The target was thioredoxin from Halyomorpha halys.

Target sequence: MVMHDIAYGEQLVELVYSSWNKLICFYFCAIWAVPCELIDPYVDVFITLFPDVLFVRIYTHYTPHLVPQEVRRVPTFQFTYNLIRVGGFEGNSPRKLVDHLYQLSRDPFTPVVTTEY

Starting minibinder sequence: PSPAARRARRTRRGEERARRALVDFLIDLLTRARALPGPERRHVYRKAREYARAFVRRDPRRRREIAGQVRLSGKLQRLFRRALRKVRRALALA

Backbone model:
């Protein structure tokens, strides 16, 4: 139940293959971005509450080559299971984040349903 | 399914209800903590992490200790106590 900070692509490959059959939550963020600062305390708690999920933080300013082109703003969360993209969202919503964690932990291949005003 | 398997399913469902109640509480607490001065806000953030850890480790003594260590304004203290009652109720169902 820790955040894995990735600085280099080989680290990511090793982490993913050593954690096969686990849901991976990618957290794309930037240092000093206010929306990231707002979601960070929730991420810290969710890491603890979802110990079976692999959390990976990617700083878009330090490792832009690891950032998919569809990631336009921070924070962005993307979820994979065995290299298959199974969910994701943009923004600092702790409710969307925990809904993804609940639903994809139960069944990674069922689309996430969120209710947000 | 065997009697033991049925008991295990009921226990898992109760634990998931308790986790969901705790998540709802922690989201609300962290959101309200944004209005606190920096040191108090960081204290609440730290205690929230400690409580989540104690929950995962199923350590009710540590959870009670953390609850006693959270010193908040009257509104936040009432919120914390109310949410703890929800978590305790959900755990009793586990």
């Amino acid at each position: 139940m820790v955040m894995h900070d990735i600085a280099y692509g080989e680290q990511l490959v090793e982490l993913v293959y050593s954690s096969w059959n686990k849901l991976i939550c990618f957290y794309f963020c930037a240092i000093w971005a206010v929306p990231c600062e707002l979601i960070d305390p929730y991420v810290d708690v969710f890491i603890t509450l979802f110990p079976d999920v692999l959390f990976v933080r990617i700083y878009t300013h330090y490792t832009p080559h690891l950032v998919p082109q569809e990631v336009r703003r921070v924070p962005t969360f993307q979820f994979t299971y065995n290299l298959i993209r199974v969910g994701g969202f943009e923004g600092n919503s702790p409710r969307k984040l925990v809904d993804h964690l609940y639903q994809l932990s139960r069944d990674p291949f069922t689309p996430v349903v969120t209710t947000e005003y | 399914p065997s009697p033991a398997a049925r008991r295990a399913r009921r226990t898992r469902r109760g634990e998931e209800r308790a986790r969901r109640a705790l998540v709802d509480f922690l989201i609300d607490l962290l959101t309200r903590a944004r209005a606190l001065p920096g040191p108090e806000r960081r204290h609440v953030y730290r205690k929230a992490r400690e409580y989540a850890r104690a929950f995962v480790r199923r350590d009710p003594r540590r959870r009670r200790e953390i609850a006693g260590q959270v010193r908040l304004s009257g509104k936040l203290q009432r919120l914390f106590r109310r949410a703890l009652r929800k978590v305790r109720r959900a755990l009793a169902l586990a």

All structures and binding outcomes here were predicted computationally, and none was measured.

Against the target, the binder mutant R34F was predicted to perform far worse than the starting design, which served as the baseline. On helix 1, Arg34 had lain against the target's Leu38 and Tyr42 and hydrogen-bonded to that tyrosine. Phenylalanine kept only Leu38, suggesting that a rigid ring could not replace a flexible side chain with a polar tip.

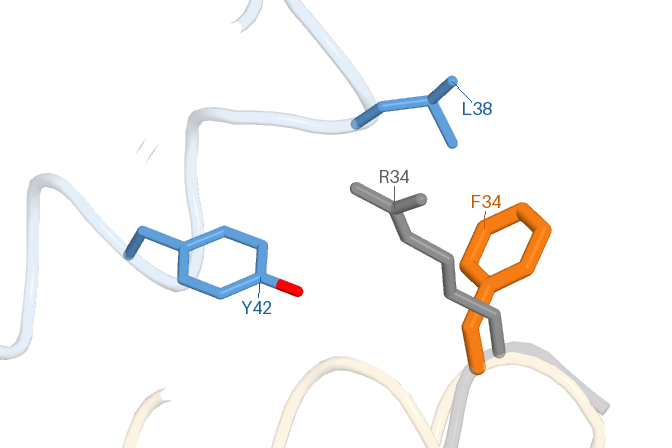
R34F beside target Leu38 and Tyr42, with the old side chain in gray, the new one in orange and target residues in blue. These views use one predicted model apiece and draw its polar contacts as dashes; some don't hold up in repeat predictions, and the text doesn't count them.

The computed affinity of the D24Y mutant came out far behind the baseline. Asp24, on helix 1, had formed a salt bridge with the target's Arg95. Tyrosine touched both Arg95 and neighboring Val98, but this apparently could not repay the lost charge pair. The binder's Val23, Leu26 and Arg34 also gave up interactions.

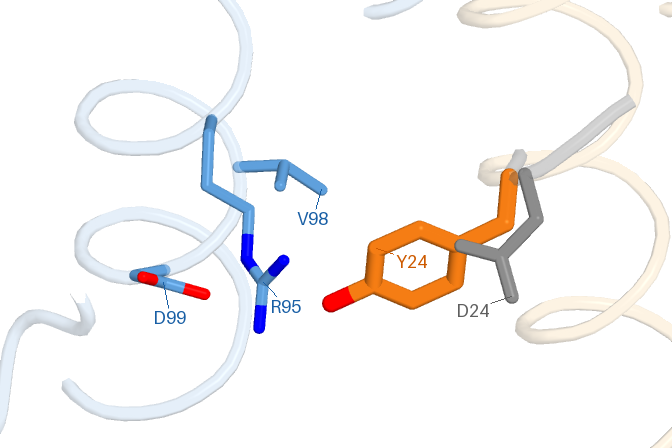
D24Y with target Arg95, Val98 and Asp99.

The A52W mutant, built from the same baseline, was modelled as much the weaker binder. Ala52 on helix 2 had sat against the target's Thr48 and Leu49. With tryptophan there, the binder could not be placed reliably, probably because the helix approached the target too closely to admit an indole.

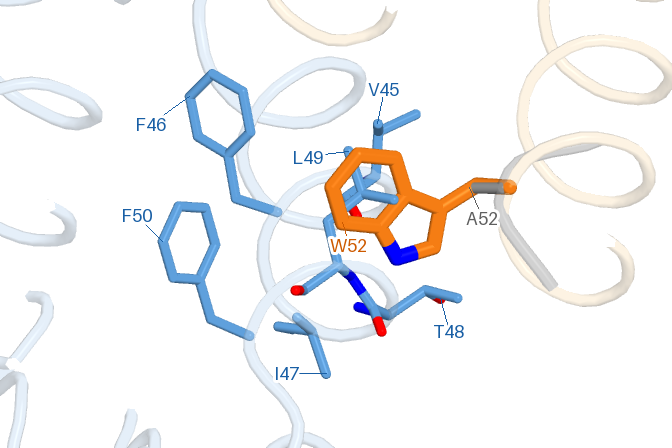
A52W laid onto the earlier design's pose, with target residues Val45 through Phe50.

With R34V, predicted binding worsened. The short, branched valine made no lasting contact with the target, whereas arginine had reached Leu38 and Tyr42. Taken with the phenylalanine result, this suggested that position 34 benefited from both reach and hydrogen bonding.

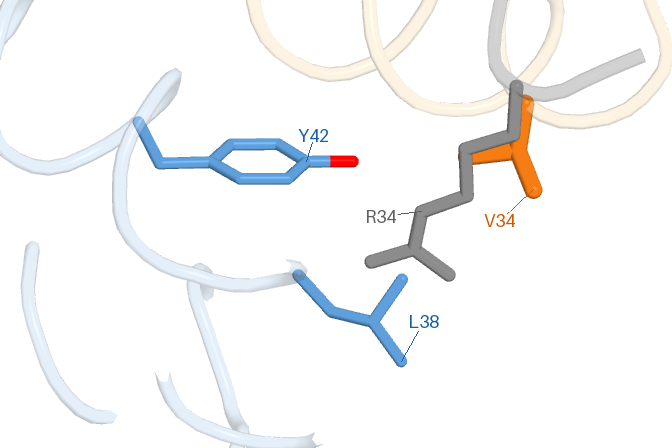
R34V with target Leu38 and Tyr42.

The I27M mutant performed on par with the baseline in the predictions and was not kept. Ile27, on helix 1, had nestled among the target's Tyr42, Phe46 and Pro94. Methionine retained these and extended to Arg95 and Val98, but binder Val23 lost target Val98 and binder Arg34 let go of Tyr42. The gains and losses may have cancelled.

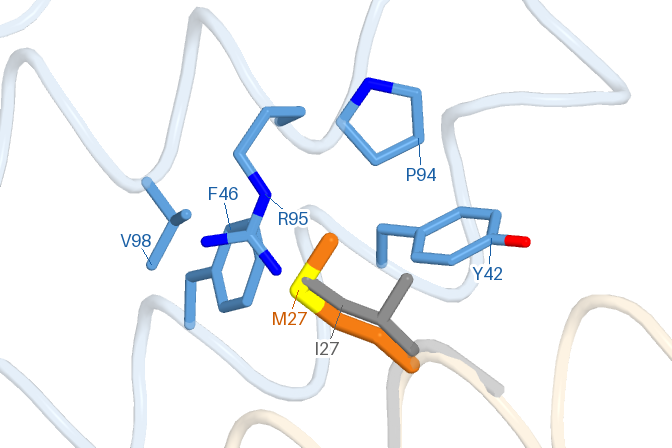
I27M among target Tyr42, Phe46, Pro94, Arg95 and Val98.

Set against the baseline, the modelled affinity of L30W fell far behind. Leu30 on helix 1 had covered the target's Pro41 and Tyr42, and tryptophan held only the latter. Nearby, binder Ile27 traded target Tyr42 and Phe46 for Arg95, and binder Leu26 left target Val45, as though the large ring had disturbed the surrounding hydrophobic packing.

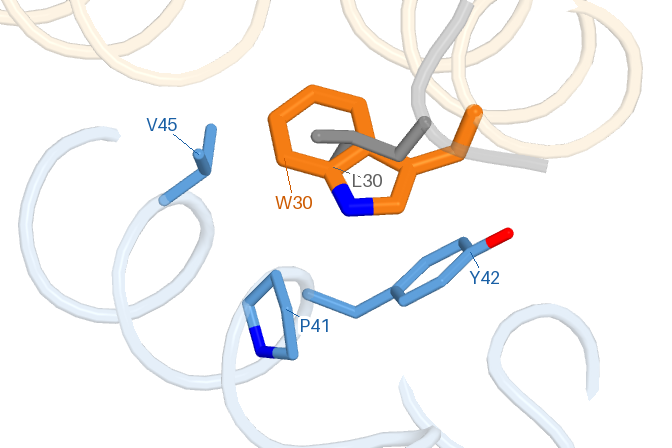
L30W with target Pro41, Tyr42 and Val45.

Introducing A48W into the baseline gave a far weaker predicted binder. Ala48 on helix 2 had only grazed the target's Val45, and the mutant yielded no trustworthy bound arrangement. Whatever space lay beside the alanine was probably much too small for tryptophan.

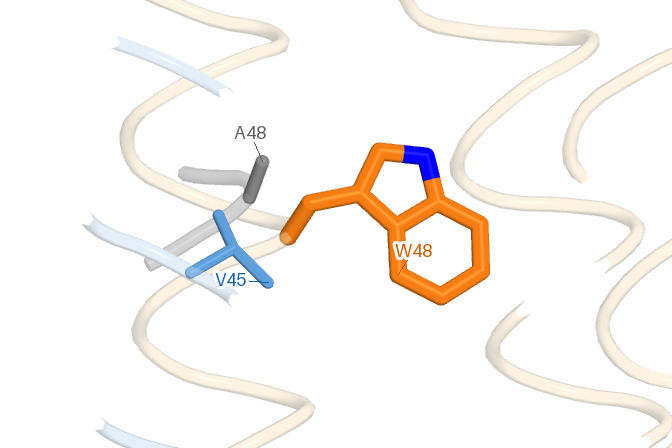
A48W near target Val45.

For R53L, computed binding held steady. Arg53 on helix 2 had just brushed the target's Thr48, whereas leucine rested against both Thr48 and the target's Met1. The binder's Val56 lost its own contact with Thr48, however, so the packing seemed mostly to have been redistributed. The mutation was not carried forward.

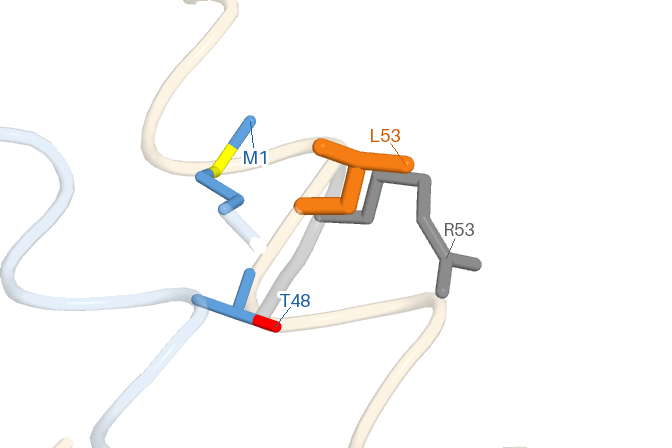
R53L with target Met1 and Thr48.

The A48I mutant was predicted to perform worse than the baseline. Isoleucine made fuller contact with the target's Val45 than alanine had, and binder Arg19 and Arg20 gained interactions with target Tyr102. Yet binder Leu26 lost Val45, and binder Val56 lost target Thr48. As with tryptophan, though less severely, bulk at position 48 appeared to spoil the existing fit.

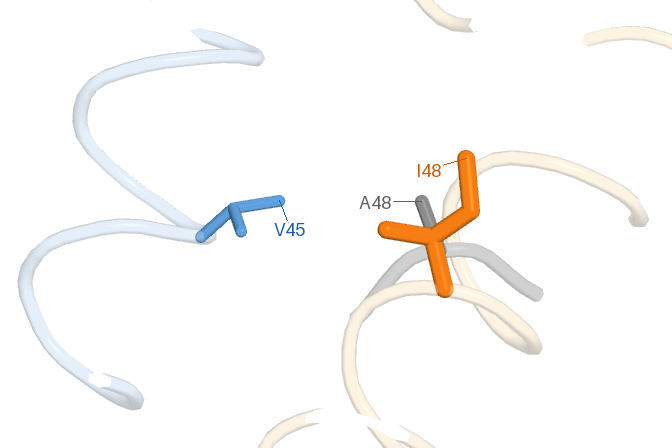
A48I beside target Val45.

The expected affinity of L30A came out far below that of the baseline. Trimming leucine to a methyl group removed the atoms best placed to meet the target's Pro41 and Tyr42, and no reliable complex emerged. Position 30 thus seemed to tolerate too little volume as poorly as too much.

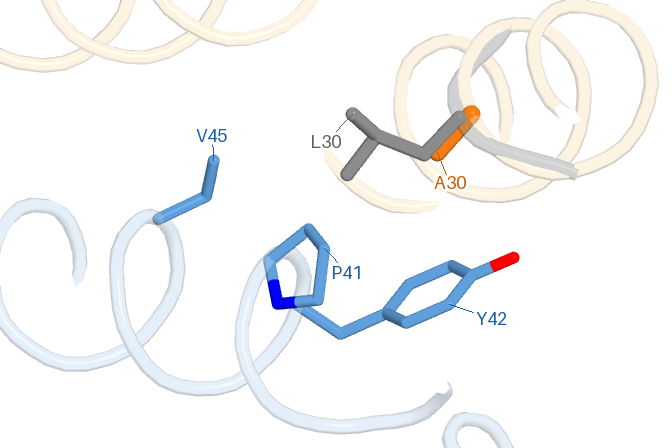
L30A with target Pro41, Tyr42 and Val45.

Made from the baseline, the L30M mutant was modelled as neither stronger nor weaker, and leucine stayed. Methionine preserved the contacts with target Pro41 and Tyr42 and picked up Val45, which binder Leu26 relinquished. This fitted the idea that the site suited a medium-sized hydrophobic side chain.

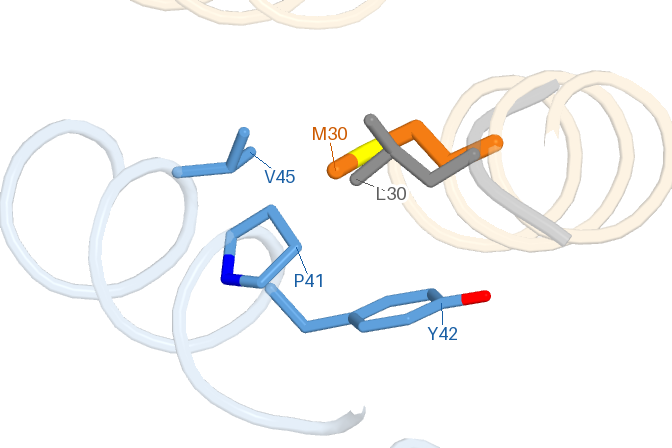
L30M with target Pro41, Tyr42 and Val45.

With A52M, predicted binding worsened sharply. Alanine had fitted against the target's Thr48 and Leu49, but the methionine mutant had no dependable placement. Since a flexible chain fared poorly here, just as a rigid ring had, size was the likely problem.

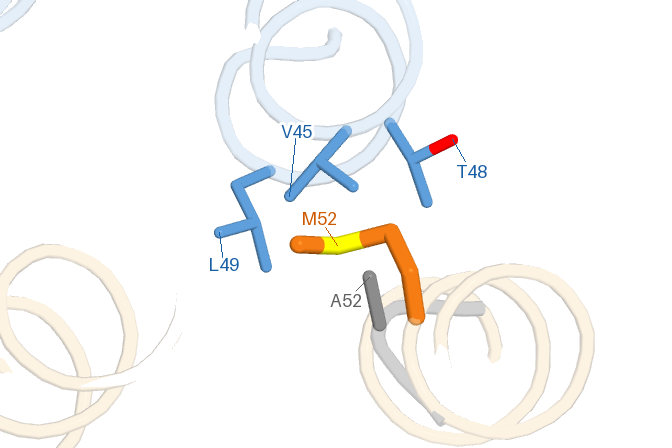
A52M laid onto the earlier design's pose, with target Val45, Thr48 and Leu49.

Against the target, R20Y was computed to perform far worse than the baseline. Tyrosine at this helix 1 position leaned on the target's Tyr102, as arginine had. Elsewhere, binder Leu30 gained target Val45, while binder Val23, Arg49 and Val56 lost target Tyr102, Asp44 and Thr48, respectively. The ring may have shifted the seating of both helices.

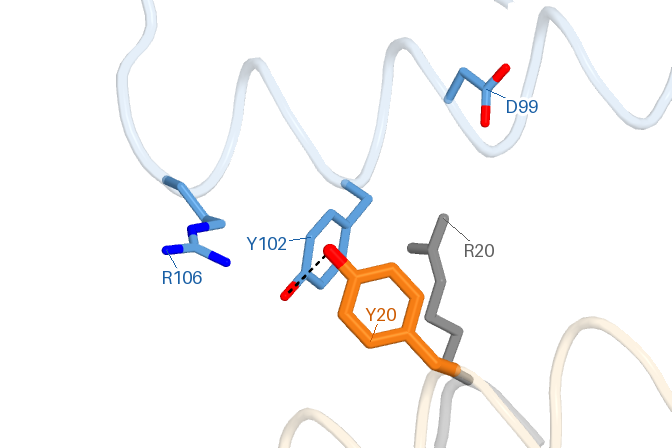
R20Y with target Asp99, Tyr102 and Arg106.

The predicted affinity of the E15F mutant came out ahead, and it became the new baseline. Neither glutamate nor phenylalanine at this helix 1 position touched the target consistently, although binder Arg19, a turn away, now lay against the target's Leu49. An indirect effect on that arginine was plausible, but the contacts did not establish the cause.

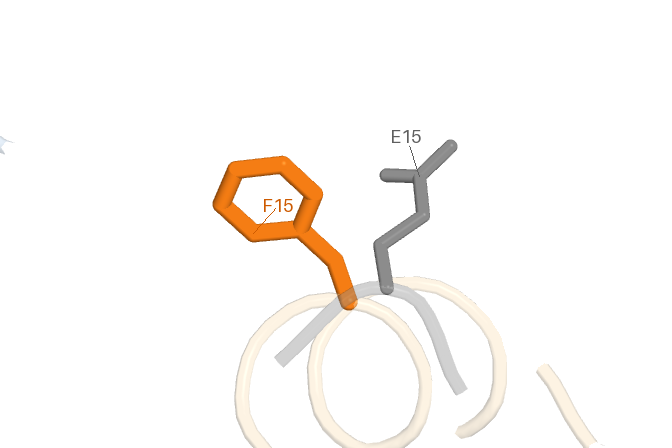
E15F, with no target residue close enough to be drawn.

The L22R mutant was built on the baseline carrying E15F and was predicted to be much the weaker binder. Leu22 on helix 1 had only skimmed the target's Leu49, and arginine found no stable partner on the target. Binder Arg19 lost its new packing against Leu49, while binder Arg53 gained target Thr48. A charge may have been poorly accommodated at this hydrophobic edge.

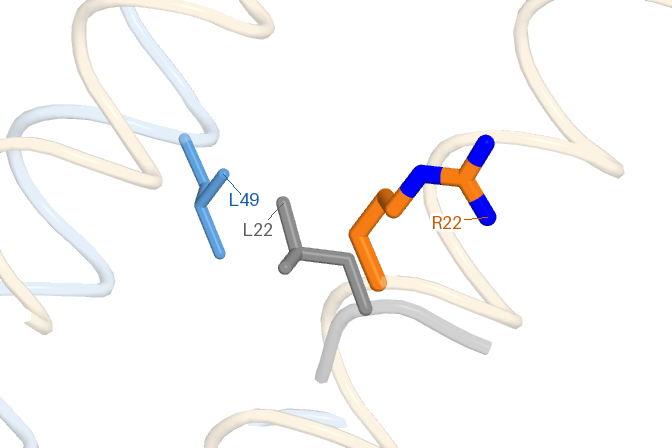
L22R near target Leu49.

When L72M was added to the E15F baseline, modelled binding improved, and the double mutant became the baseline. Position 72 lay in a binder loop, where neither leucine nor methionine made persistent contact with the target. The interface contacts were unchanged and offered no explanation for the gain.

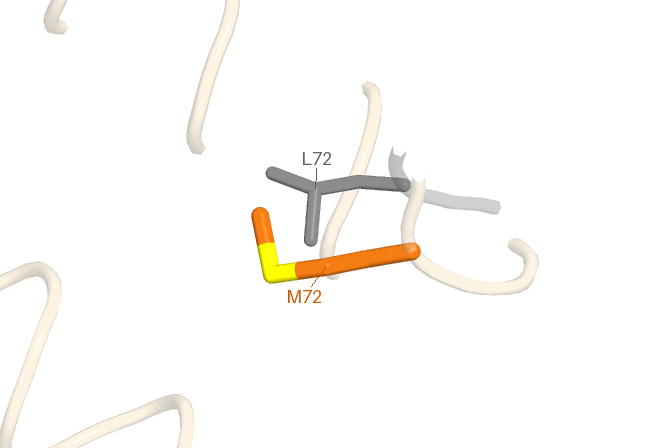
L72M, with no target residue close enough to be drawn.

The G74P mutant was predicted to perform worse than this new baseline. In the same loop region, neither glycine nor proline engaged the target steadily. Proline restricts the backbone far more than glycine and might have strained the loop, but the contacts did not account for the loss.

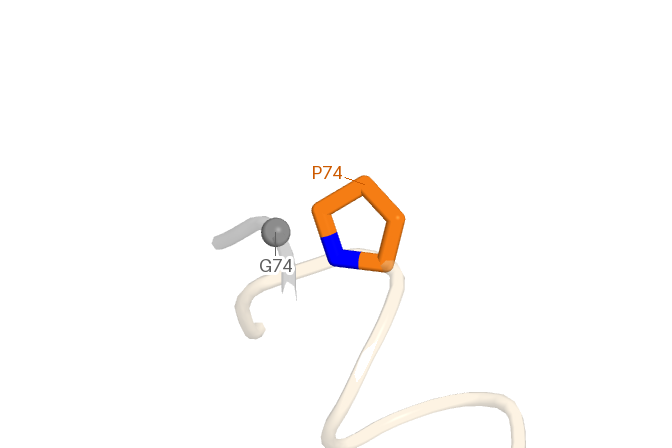
G74P, with the old binder laid onto the new pose and no target residue near enough to show.

The computed affinity of R49H came out behind the baseline. In that baseline, Arg49 on helix 2 lay against the target's Asp44 and formed a salt bridge with it. Histidine, shorter and mostly neutral, instead touched and hydrogen-bonded to the target's Thr48, which apparently did not make up for the charge pair.

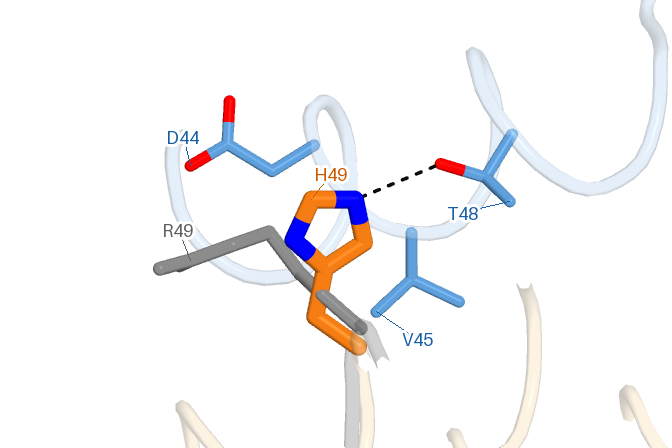
R49H with target Asp44, Val45 and Thr48.

The best design overall carried E15F and L72M. It was predicted to bind far better than the starting design, with a confidently modelled interface.

Final sequence: PSPAARRARRTRRGFERARRALVDFLIDLLTRARALPGPERRHVYRKAREYARAFVRRDPRRRREIAGQVRMSGKLQRLFRRALRKVRRALALA

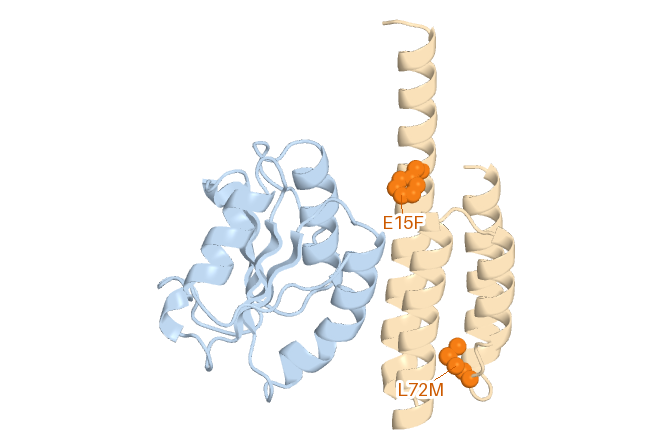
The whole final complex, with the target in pale blue, the binder in pale orange and the E15F and L72M side chains as orange spheres.

Taken together, the predictions favored a binder that laid medium-sized hydrophobic side chains along the target's helices. On helix 1, Val23, Leu26, Ile27 and Leu30 covered the target's Pro41, Tyr42, Val45, Phe46, Pro94, Val98 and Tyr102, and methionine was an acceptable substitute at 27 or 30. On helix 2, the predictions favored alanine at 48 and 52, facing target Val45, Thr48 and Leu49, with binder Tyr45, Phe55 and Val56 packing alongside.

Around that core, they favored charged side chains with specific partners: binder Asp24 for target Arg95, binder Arg49 for target Asp44, binder Arg34 for target Leu38 and Tyr42, and binder Arg20 for target Tyr102. Phe15 and Met72 were preferred too, although neither contacted the target steadily. The changes to avoid were aromatic replacements for those charged residues, valine at 34, added bulk at 48 or 52, a very large or very small residue at 30, arginine at 22 and proline at 74.